Student: What is the starting design, and how does it sit on its target?

The target is a PorV domain-containing protein of the Flavobacteriia type IX secretion system: MLKRIFAILLFVATTASAQDGTRVYEFVNITTSARQAALGGNANSAWDADPNMSYWNPAMMNERQHGQVAFNYINYLADVNFGTLSAVYALDEYNFVSVHGQYVDYGDFRGYDENDNATGDFSAKDAALTIGYAHNLSDFFTVGANLKYINSRIESYSSSAIAADFGAVFHDIDYNTNVSLAIRNVGAQLQTYSGKKEKMPVQINLGISHRLEHVPIELSMTLHDLQKFDISMPYDKNGQEVGNMRKIIDHVSVGAELFPDRGFNIRLGYNFKRGNELRLEDARTFAGLTYGFGIRVNAFRFEFGHANYYKGSNTNHFGLIVNLDRLVQGNNYWRSNPYY

The starting binder is: MSDEEMHKLSKEFEKILRAYKEAKRKYEEAKKKGEDEEEVLKEYKKRLKKVYEKYLKAYKKFEDEIEEGEEEYFEDYLYLLSKMVKDIKEVLKK

Co-folded model of the target and the binder:
Amino acid sequence: MLKRIFAILLFVATTASAQDGTRVYEFVNITTSARQAALGGNANSAWDADPNMSYWNPAMMNERQHGQVAFNYINYLADVNFGTLSAVYALDEYNFVSVHGQYVDYGDFRGYDENDNATGDFSAKDAALTIGYAHNLSDFFTVGANLKYINSRIESYSSSAIAADFGAVFHDIDYNTNVSLAIRNVGAQLQTYSGKKEKMPVQINLGISHRLEHVPIELSMTLHDLQKFDISMPYDKNGQEVGNMRKIIDHVSVGAELFPDRGFNIRLGYNFKRGNELRLEDARTFAGLTYGFGIRVNAFRFEFGHANYYKGSNTNHFGLIVNLDRLVQGNNYWRSNPYY
Amino acid sequence: MSDEEMHKLSKEFEKILRAYKEAKRKYEEAKKKGEDEEEVLKEYKKRLKKVYEKYLKAYKKFEDEIEEGEEEYFEDYLYLLSKMVKDIKEVLKK
Repeated sequence: MLKRIFAILLFVATTASAQDGTRVYEFVNITTSARQAALGGNANSAWDADPNMSYWNPAMMNERQHGQVAFNYINYLADVNFGTLSAVYALDEYNFVSVHGQYVDYGDFRGYDENDNATGDFSAKDAALTIGYAHNLSDFFTVGANLKYINSRIESYSSSAIAADFGAVFHDIDYNTNVSLAIRNVGAQLQTYSGKKEKMPVQINLGISHRLEHVPIELSMTLHDLQKFDISMPYDKNGQEVGNMRKIIDHVSVGAELFPDRGFNIRLGYNFKRGNELRLEDARTFAGLTYGFGIRVNAFRFEFGHANYYKGSNTNHFGLIVNLDRLVQGNNYWRSNPYY
Repeated sequence: MSDEEMHKLSKEFEKILRAYKEAKRKYEEAKKKGEDEEEVLKEYKKRLKKVYEKYLKAYKKFEDEIEEGEEEYFEDYLYLLSKMVKDIKEVLKK
């Protein structure tokens, strides 16, 4: 019952928000990467071989992502399942393309009348296909764009949209500091649920990451949802109206990755908005705290992330990244004759 | 190697790859402007020789200092560097 109610409330909140001038297709902004979840839920500034980051900012694409294919799986609540795929291909040293797929199955809901009599099943599914391109303008500056097709189906009603993302990434001379800016989901509906146009889920994120020189730690901070200043709950734990400082801090997510240069990584993060929301619900867990691990075994990298999205619920993210070149060519694919 | 040493070496590899990309960018820009092809290629070869020398020094450090099990950390860099070396050698033969 509680799980079915949550899934129904998620759908109702999405549609109700659209009718009040809020956004539809929110699934495109749900954290999918296990690594990202472990780093506070919004991390988008990690510049490395992880192709998941290029969904969030297409300018994150780089040569090290070539031939890496990432899969993520999240079971949110009850029978809500979210799966993703991401892949990057380097056309050359300066030009990159990507493909990303997202699929959400909200499961089947049993409809009931006011007398608890079953009236029939209710189903909903969301999908998106994203194609990205990035160009290195210089050693320190990359730009990119995504083109996204979104399809959402609720029973016999459907909605579709096309959207674009735009990204920029800056590096310092040593590539220890990365700055990420992304403007996401600018577009329009091609087909509406009810003939009335709804707002696209535009999202503006600014991220920074820094690798410390003398200790094996990478720190990250993300200012998320900059398209809107007031993203906070209207009242705090004590029933008082939320002030401007709280509205600012609720845009912040932070993360730390231990041993970022090794095959085994430990991750911790904190999401202030989620932490503040969960405290209102008297959750037993440390609200807003996230954690996770990554481990590489040959051509495979396994990723785990843990976060709380709903009162009394724990959500585990599972990721798999496959290095196709290593899988095909074996463990020493990189040793091809560095000397002649 | 310590974690600090591994990080510094990986960033040295990154700087080498950056220098290679910049040399290629300058070469393609000069060709697009219609500058003298022989002079453009001569300058390109000069820059690539410097990149290759930096690569050999960094690779020797990697070879001398790497311990069993640490190779995986550098795998992505080494792959890109091997492709770079192949291209540099082909250009220098011209």

Tutor: Both the complexes and the binding outcomes here are computed predictions, with nothing measured. Binder helix 1 runs from target R262 and H214 past D174 to E93 and Y94. Helix 3 meets target R64, R296, R326 and the tail around W334, which helix 2 also touches. This design is our first reference, and any variant that ranks higher replaces it.

Student: What does the binder mutation K24N do? K24 lies against target E93 and forms a salt bridge with it.

Tutor: It ranks far lower, and no reliable pose emerges. Asparagine is shorter and uncharged, so it probably cannot maintain that pairing.

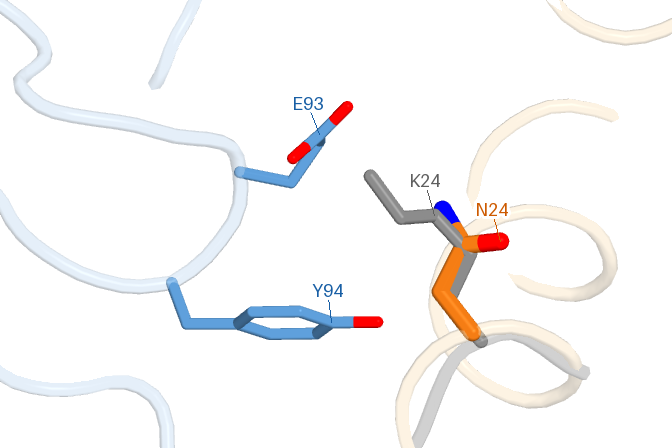
K24N near E93 and Y94, overlaid on the earlier pose, with the old side chain gray, the new one orange and target residues blue. Throughout, dashed lines are the polar contacts of just the one model drawn; only those that persist from model to model count as bonds in the text.

Student: And K11E/Y55W? K11 hydrogen-bonds to the backbone of target Y175, while Y55 has no lasting contact.

Tutor: The modelled interface deteriorates sharply, leaving the binder's placement uncertain. Glutamate cannot donate lysine's hydrogen bond, but the bulkier tryptophan could also be responsible.

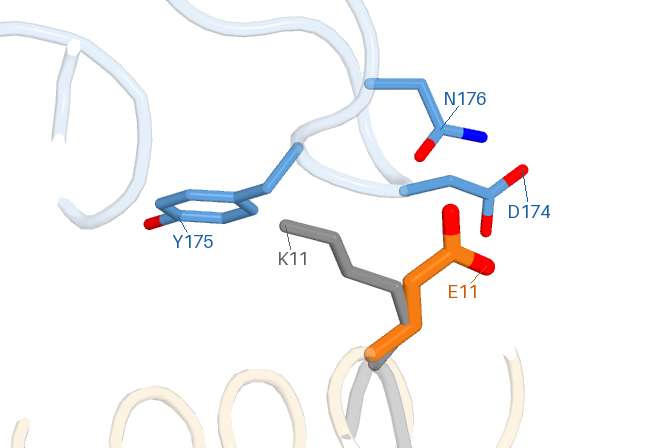
K11E, overlaid on the earlier pose, with target D174, Y175 and N176.

Student: Binder H7 hydrogen-bonds to target N176 and rests against R211. How does H7Q fare?

Tutor: It is predicted to be strongly deleterious, with no dependable pose. Glutamine can also hydrogen-bond, so the ring's shape may be what counts.

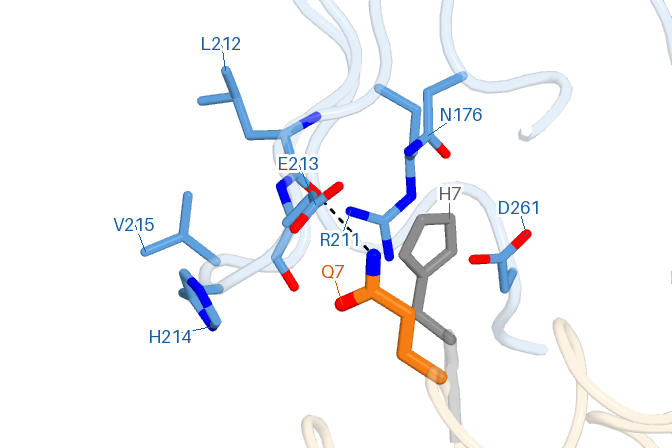
H7Q with target N176, R211, H214 and their neighbours.

Student: What about E4Y? E4 touches target H214 and hydrogen-bonds to it.

Tutor: This is expected to hurt badly, and the binder finds no convincing position. A large ring may fit poorly where the carboxylate meets histidine.

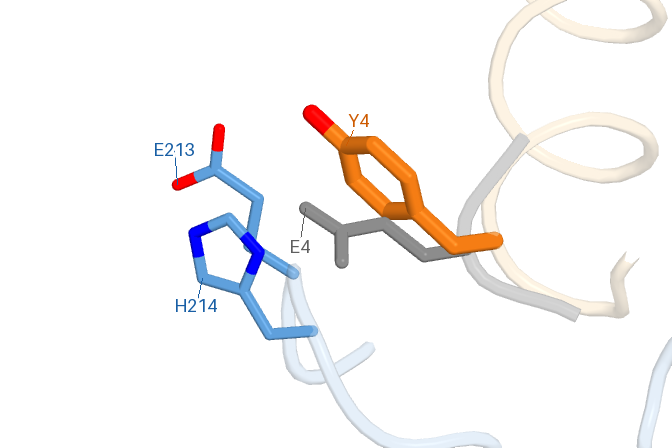
E4Y beside target E213 and H214.

Student: The next step is Y79P/K89Q. Y79 hydrogen-bonds to target D325 and leans on Y333, and K89 lies against Y340.

Tutor: The pair ranks higher and becomes the reference. P79 nestles against target Y333 and W334, while Q89 only grazes Y339. Some contacts disappear elsewhere, including binder E70's salt bridge to R262. Proline's compact ring may suit the aromatic tail, though neither mutation can be credited separately.

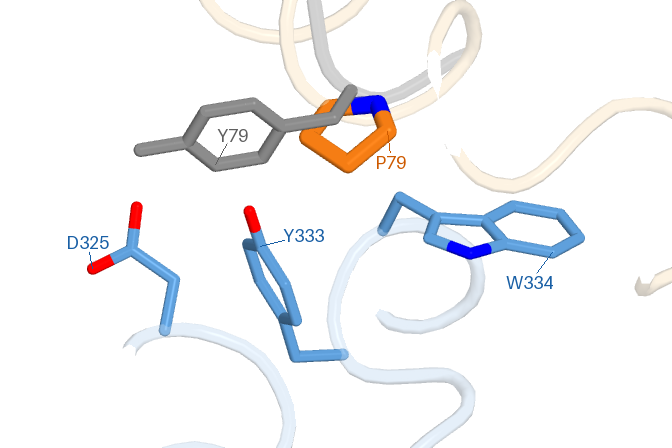
Y79P with target D325, Y333 and W334.

Student: Binder K21 now pairs with target E63, lies against E93 and Y94, and hydrogen-bonds to both. What happens with K21L?

Tutor: The modelled interaction gets much weaker, and no pose is trustworthy. Leucine lacks the charged tip that this acidic patch seems to need.

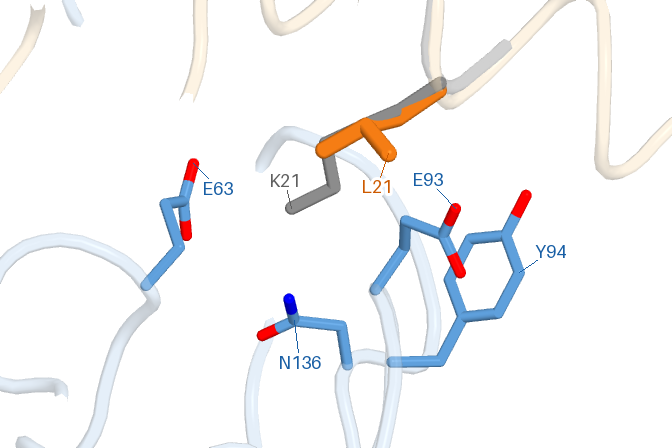
K21L among target E63, E93, Y94 and N136.

Student: How about Y77Q? Y77 rests on target R64 and hydrogen-bonds to it.

Tutor: The modelled interface improves, so Y77Q is carried forward. Q77 has no persistent target contact. Binder K11 and K24 gain packing against target N176 and E93, while binder F62 leaves W334. Removing the ring may let the binder settle differently, but the contacts offer no clear explanation.

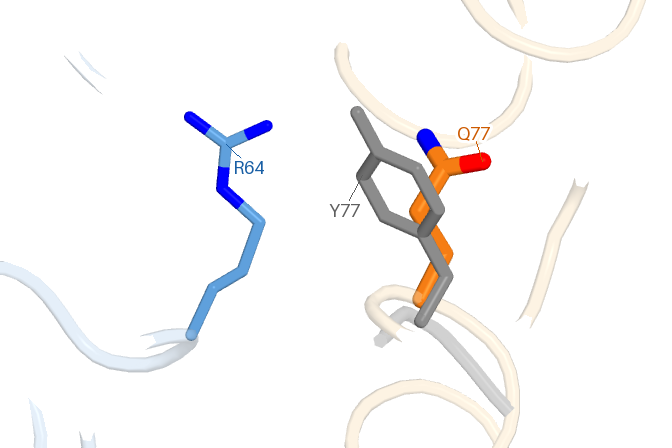
Y77Q beside target R64.

Student: What does D3E/Y73W do? D3 forms salt bridges with target R211 and R262 and touches P216. Y73 hydrogen-bonds to R211 and D261 and lies against D261 and R262.

Tutor: It ranks far below the reference. E3 keeps only the R262 bridge, and W73 keeps the packing without the hydrogen bonds. Both let go of target R211, a plausible cause that a new bridge from binder E71 to R335 does not offset.

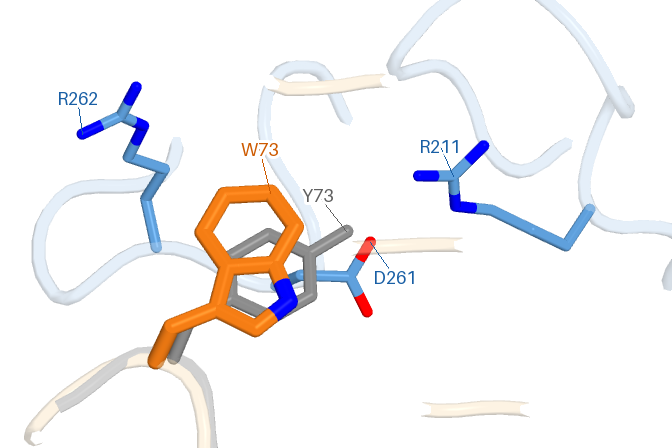
Y73W with target R211, D261 and R262.

Student: And R25M/Y73L? Y73 is as before, while R25 sits on target Y94 and hydrogen-bonds to it, N136 and L137.

Tutor: Together they are expected to hurt severely. M25 merely rests on Y94, and L73 on R262. Neither side chain can supply the earlier hydrogen bonds, which likely matters. Both steps changing Y73 also change another residue, so its own share is unclear.

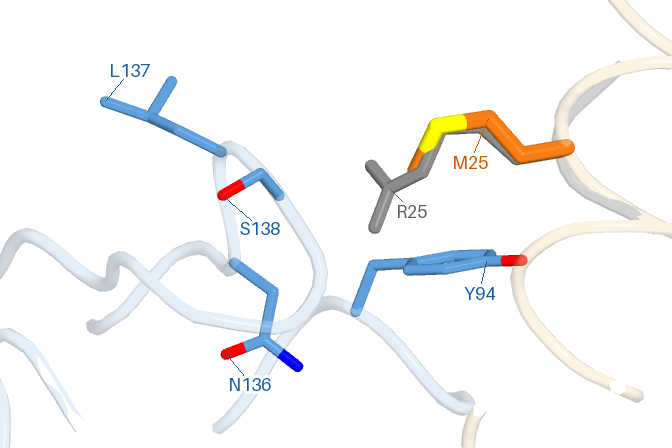
R25M with target Y94, N136, L137 and S138.

Student: Binder L17 has no regular contact with the target. What comes of L17K?

Tutor: The modelled interaction gets stronger, and this is the new reference. K17 forms a salt bridge with target E63, and binder K21 gains a hydrogen bond to N136. Lysine apparently brings an unused position within reach of the acidic patch.

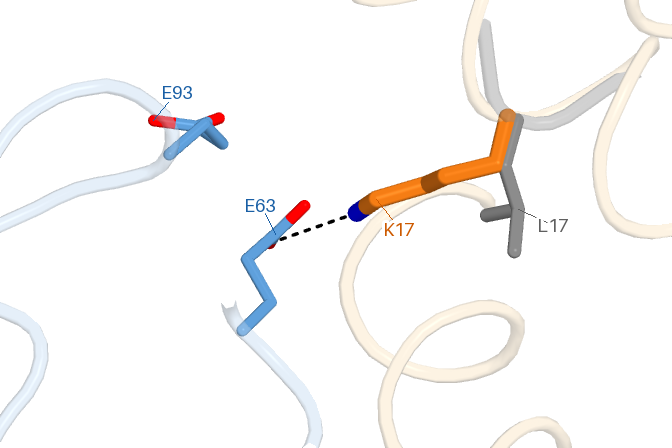
L17K near target E63 and E93.

Student: What about E53K, at a helix 2 position with no steady target partner?

Tutor: It is predicted to be neutral, so the reference stays. K53 has no partner either, and is probably too distant for its charge to matter.

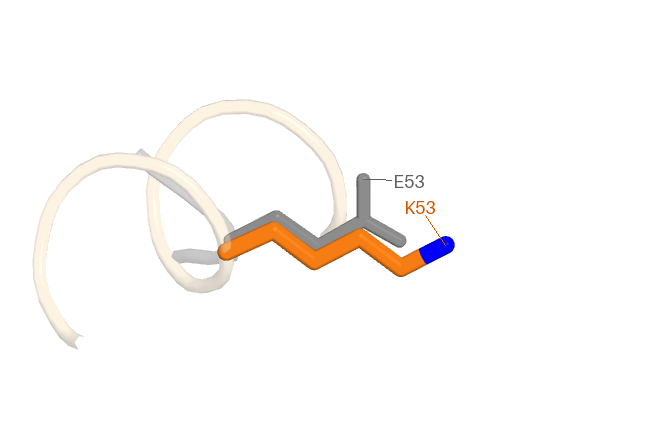
E53K, with no target residue close enough to draw.

Student: Next comes D3I/Y20D. D3 still engages target R211, R262 and P216, and Y20 hydrogen-bonds to E93.

Tutor: The modelled interface deteriorates greatly, with no credible pose. Isoleucine cannot form salt bridges, and aspartate brings negative charge toward target E93. Either could be the cause.

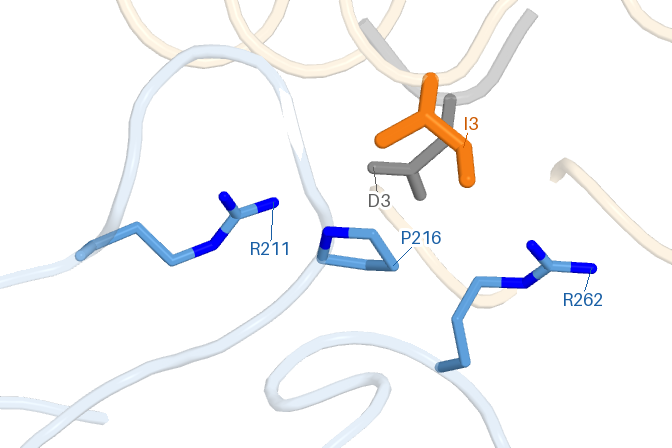
D3I with target R211, P216 and R262.

Student: And V40A? V40 makes no sustained contact with the target.

Tutor: The ranking is essentially unchanged. A40 also sits away from the interface, where a smaller side chain seems tolerable.

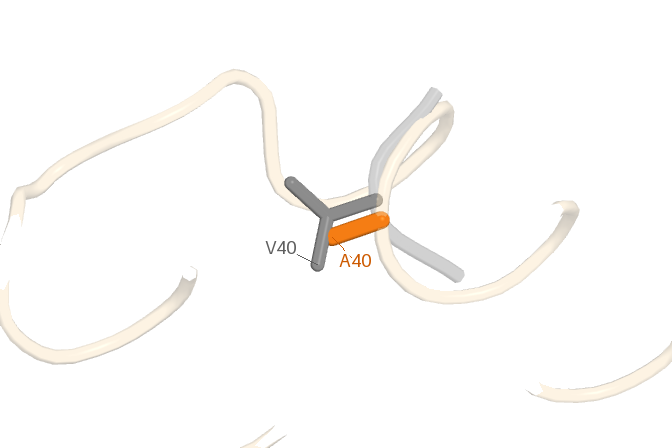
V40A, with no target residue near enough to show.

Student: Neither binder I16 nor L56 consistently touches the target. How does I16V/L56K do?

Tutor: It ranks about level and is not kept. Neither replacement finds a partner, which may be why little changes. Binder E71 just shifts its packing from target W334 to R335.

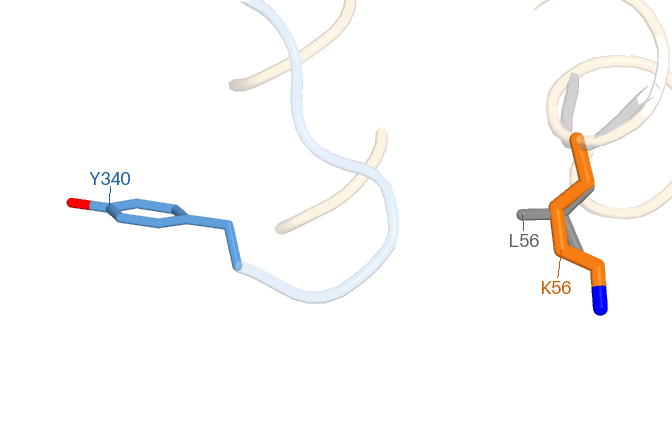
L56K near target Y340.

Student: What of E38K/E75A? E38 has no stable contact, and E75 lies against target R296 and R326, forming salt bridges with both.

Tutor: The pair is predicted to be neutral, leaving the reference in place. K38 remains off the interface. A75 loses the bridges, but touches target W334 and hydrogen-bonds through its backbone to Y333, while binder E72 also reaches W334. Those contacts may compensate, or the bridges may contribute little.

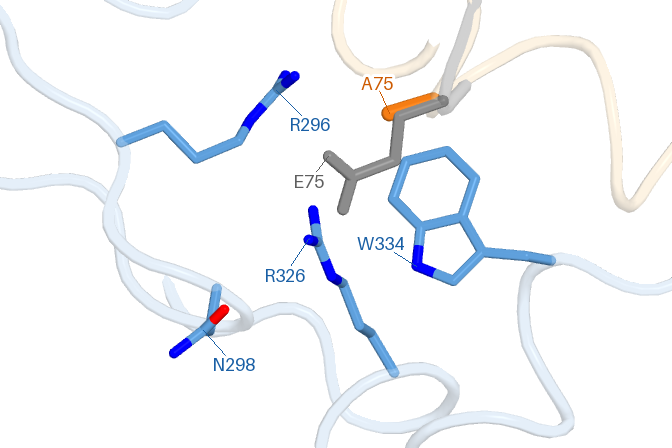
E75A with target R296, N298, R326 and W334.

Student: And L56K alone, replacing that leucine with no steady partner?

Tutor: Its rank hardly moves, so it is not adopted. This time K56 lies against target P338 and Y339. The step is level with or without those contacts, suggesting that they add little.

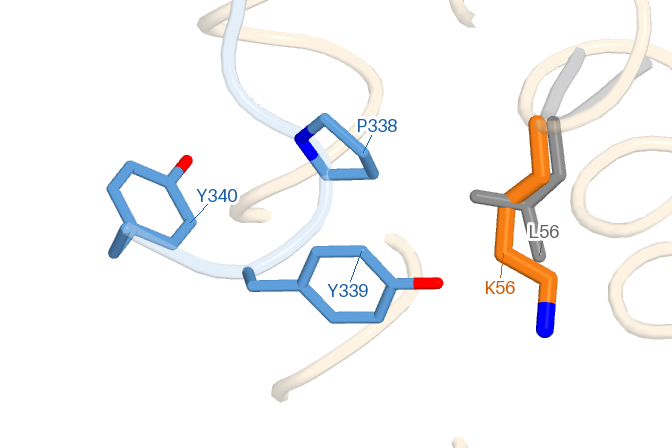
L56K with target P338, Y339 and Y340.

Student: Binder K83 has no lasting target contact. What does K83E do?

Tutor: It ranks lower. E83 has no lasting contact either, so contacts do not explain this. Longer-range charge effects are one possibility.

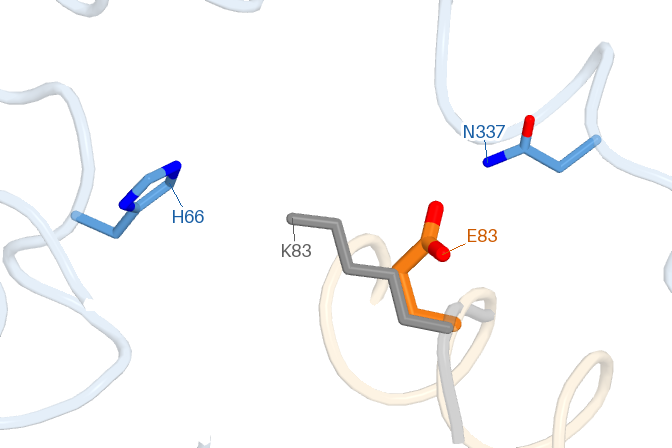
K83E near target H66 and N337.

Student: Which design is best overall?

Tutor: The one carrying L17K/Y77Q/Y79P/K89Q, which ranks far higher than the start and has a confidently predicted interface.

Its sequence is: MSDEEMHKLSKEFEKIKRAYKEAKRKYEEAKKKGEDEEEVLKEYKKRLKKVYEKYLKAYKKFEDEIEEGEEEYFEDQLPLLSKMVKDIQEVLKK

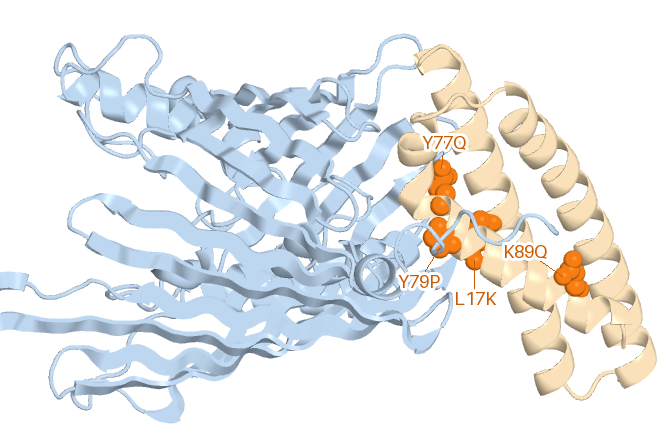
The final complex, with the target pale blue, the binder pale orange and side chains that differ from the start as orange spheres.

Student: So what does this target want from a binder?

Tutor: The predictions favor long, positive side chains at binder positions 17, 21 and 24, facing target E63 and E93. They also favor keeping E4 against target H214 and H7 against R211. With less certainty, because these change only in pairs, they favor aspartate at 3 for the target's arginines and hydrogen-bond donors at K11, Y20, R25 and Y73.

On helix 3, they favor glutamine over tyrosine at 77, and proline at 79 against the target's aromatic tail, in combination with Q89. Binder E75's salt bridges appear dispensable, and the helix 2 mutations offer no gain. The changes to avoid are removing helix 1's charges at the interface, putting a bulky ring at 4, and making 83 acidic.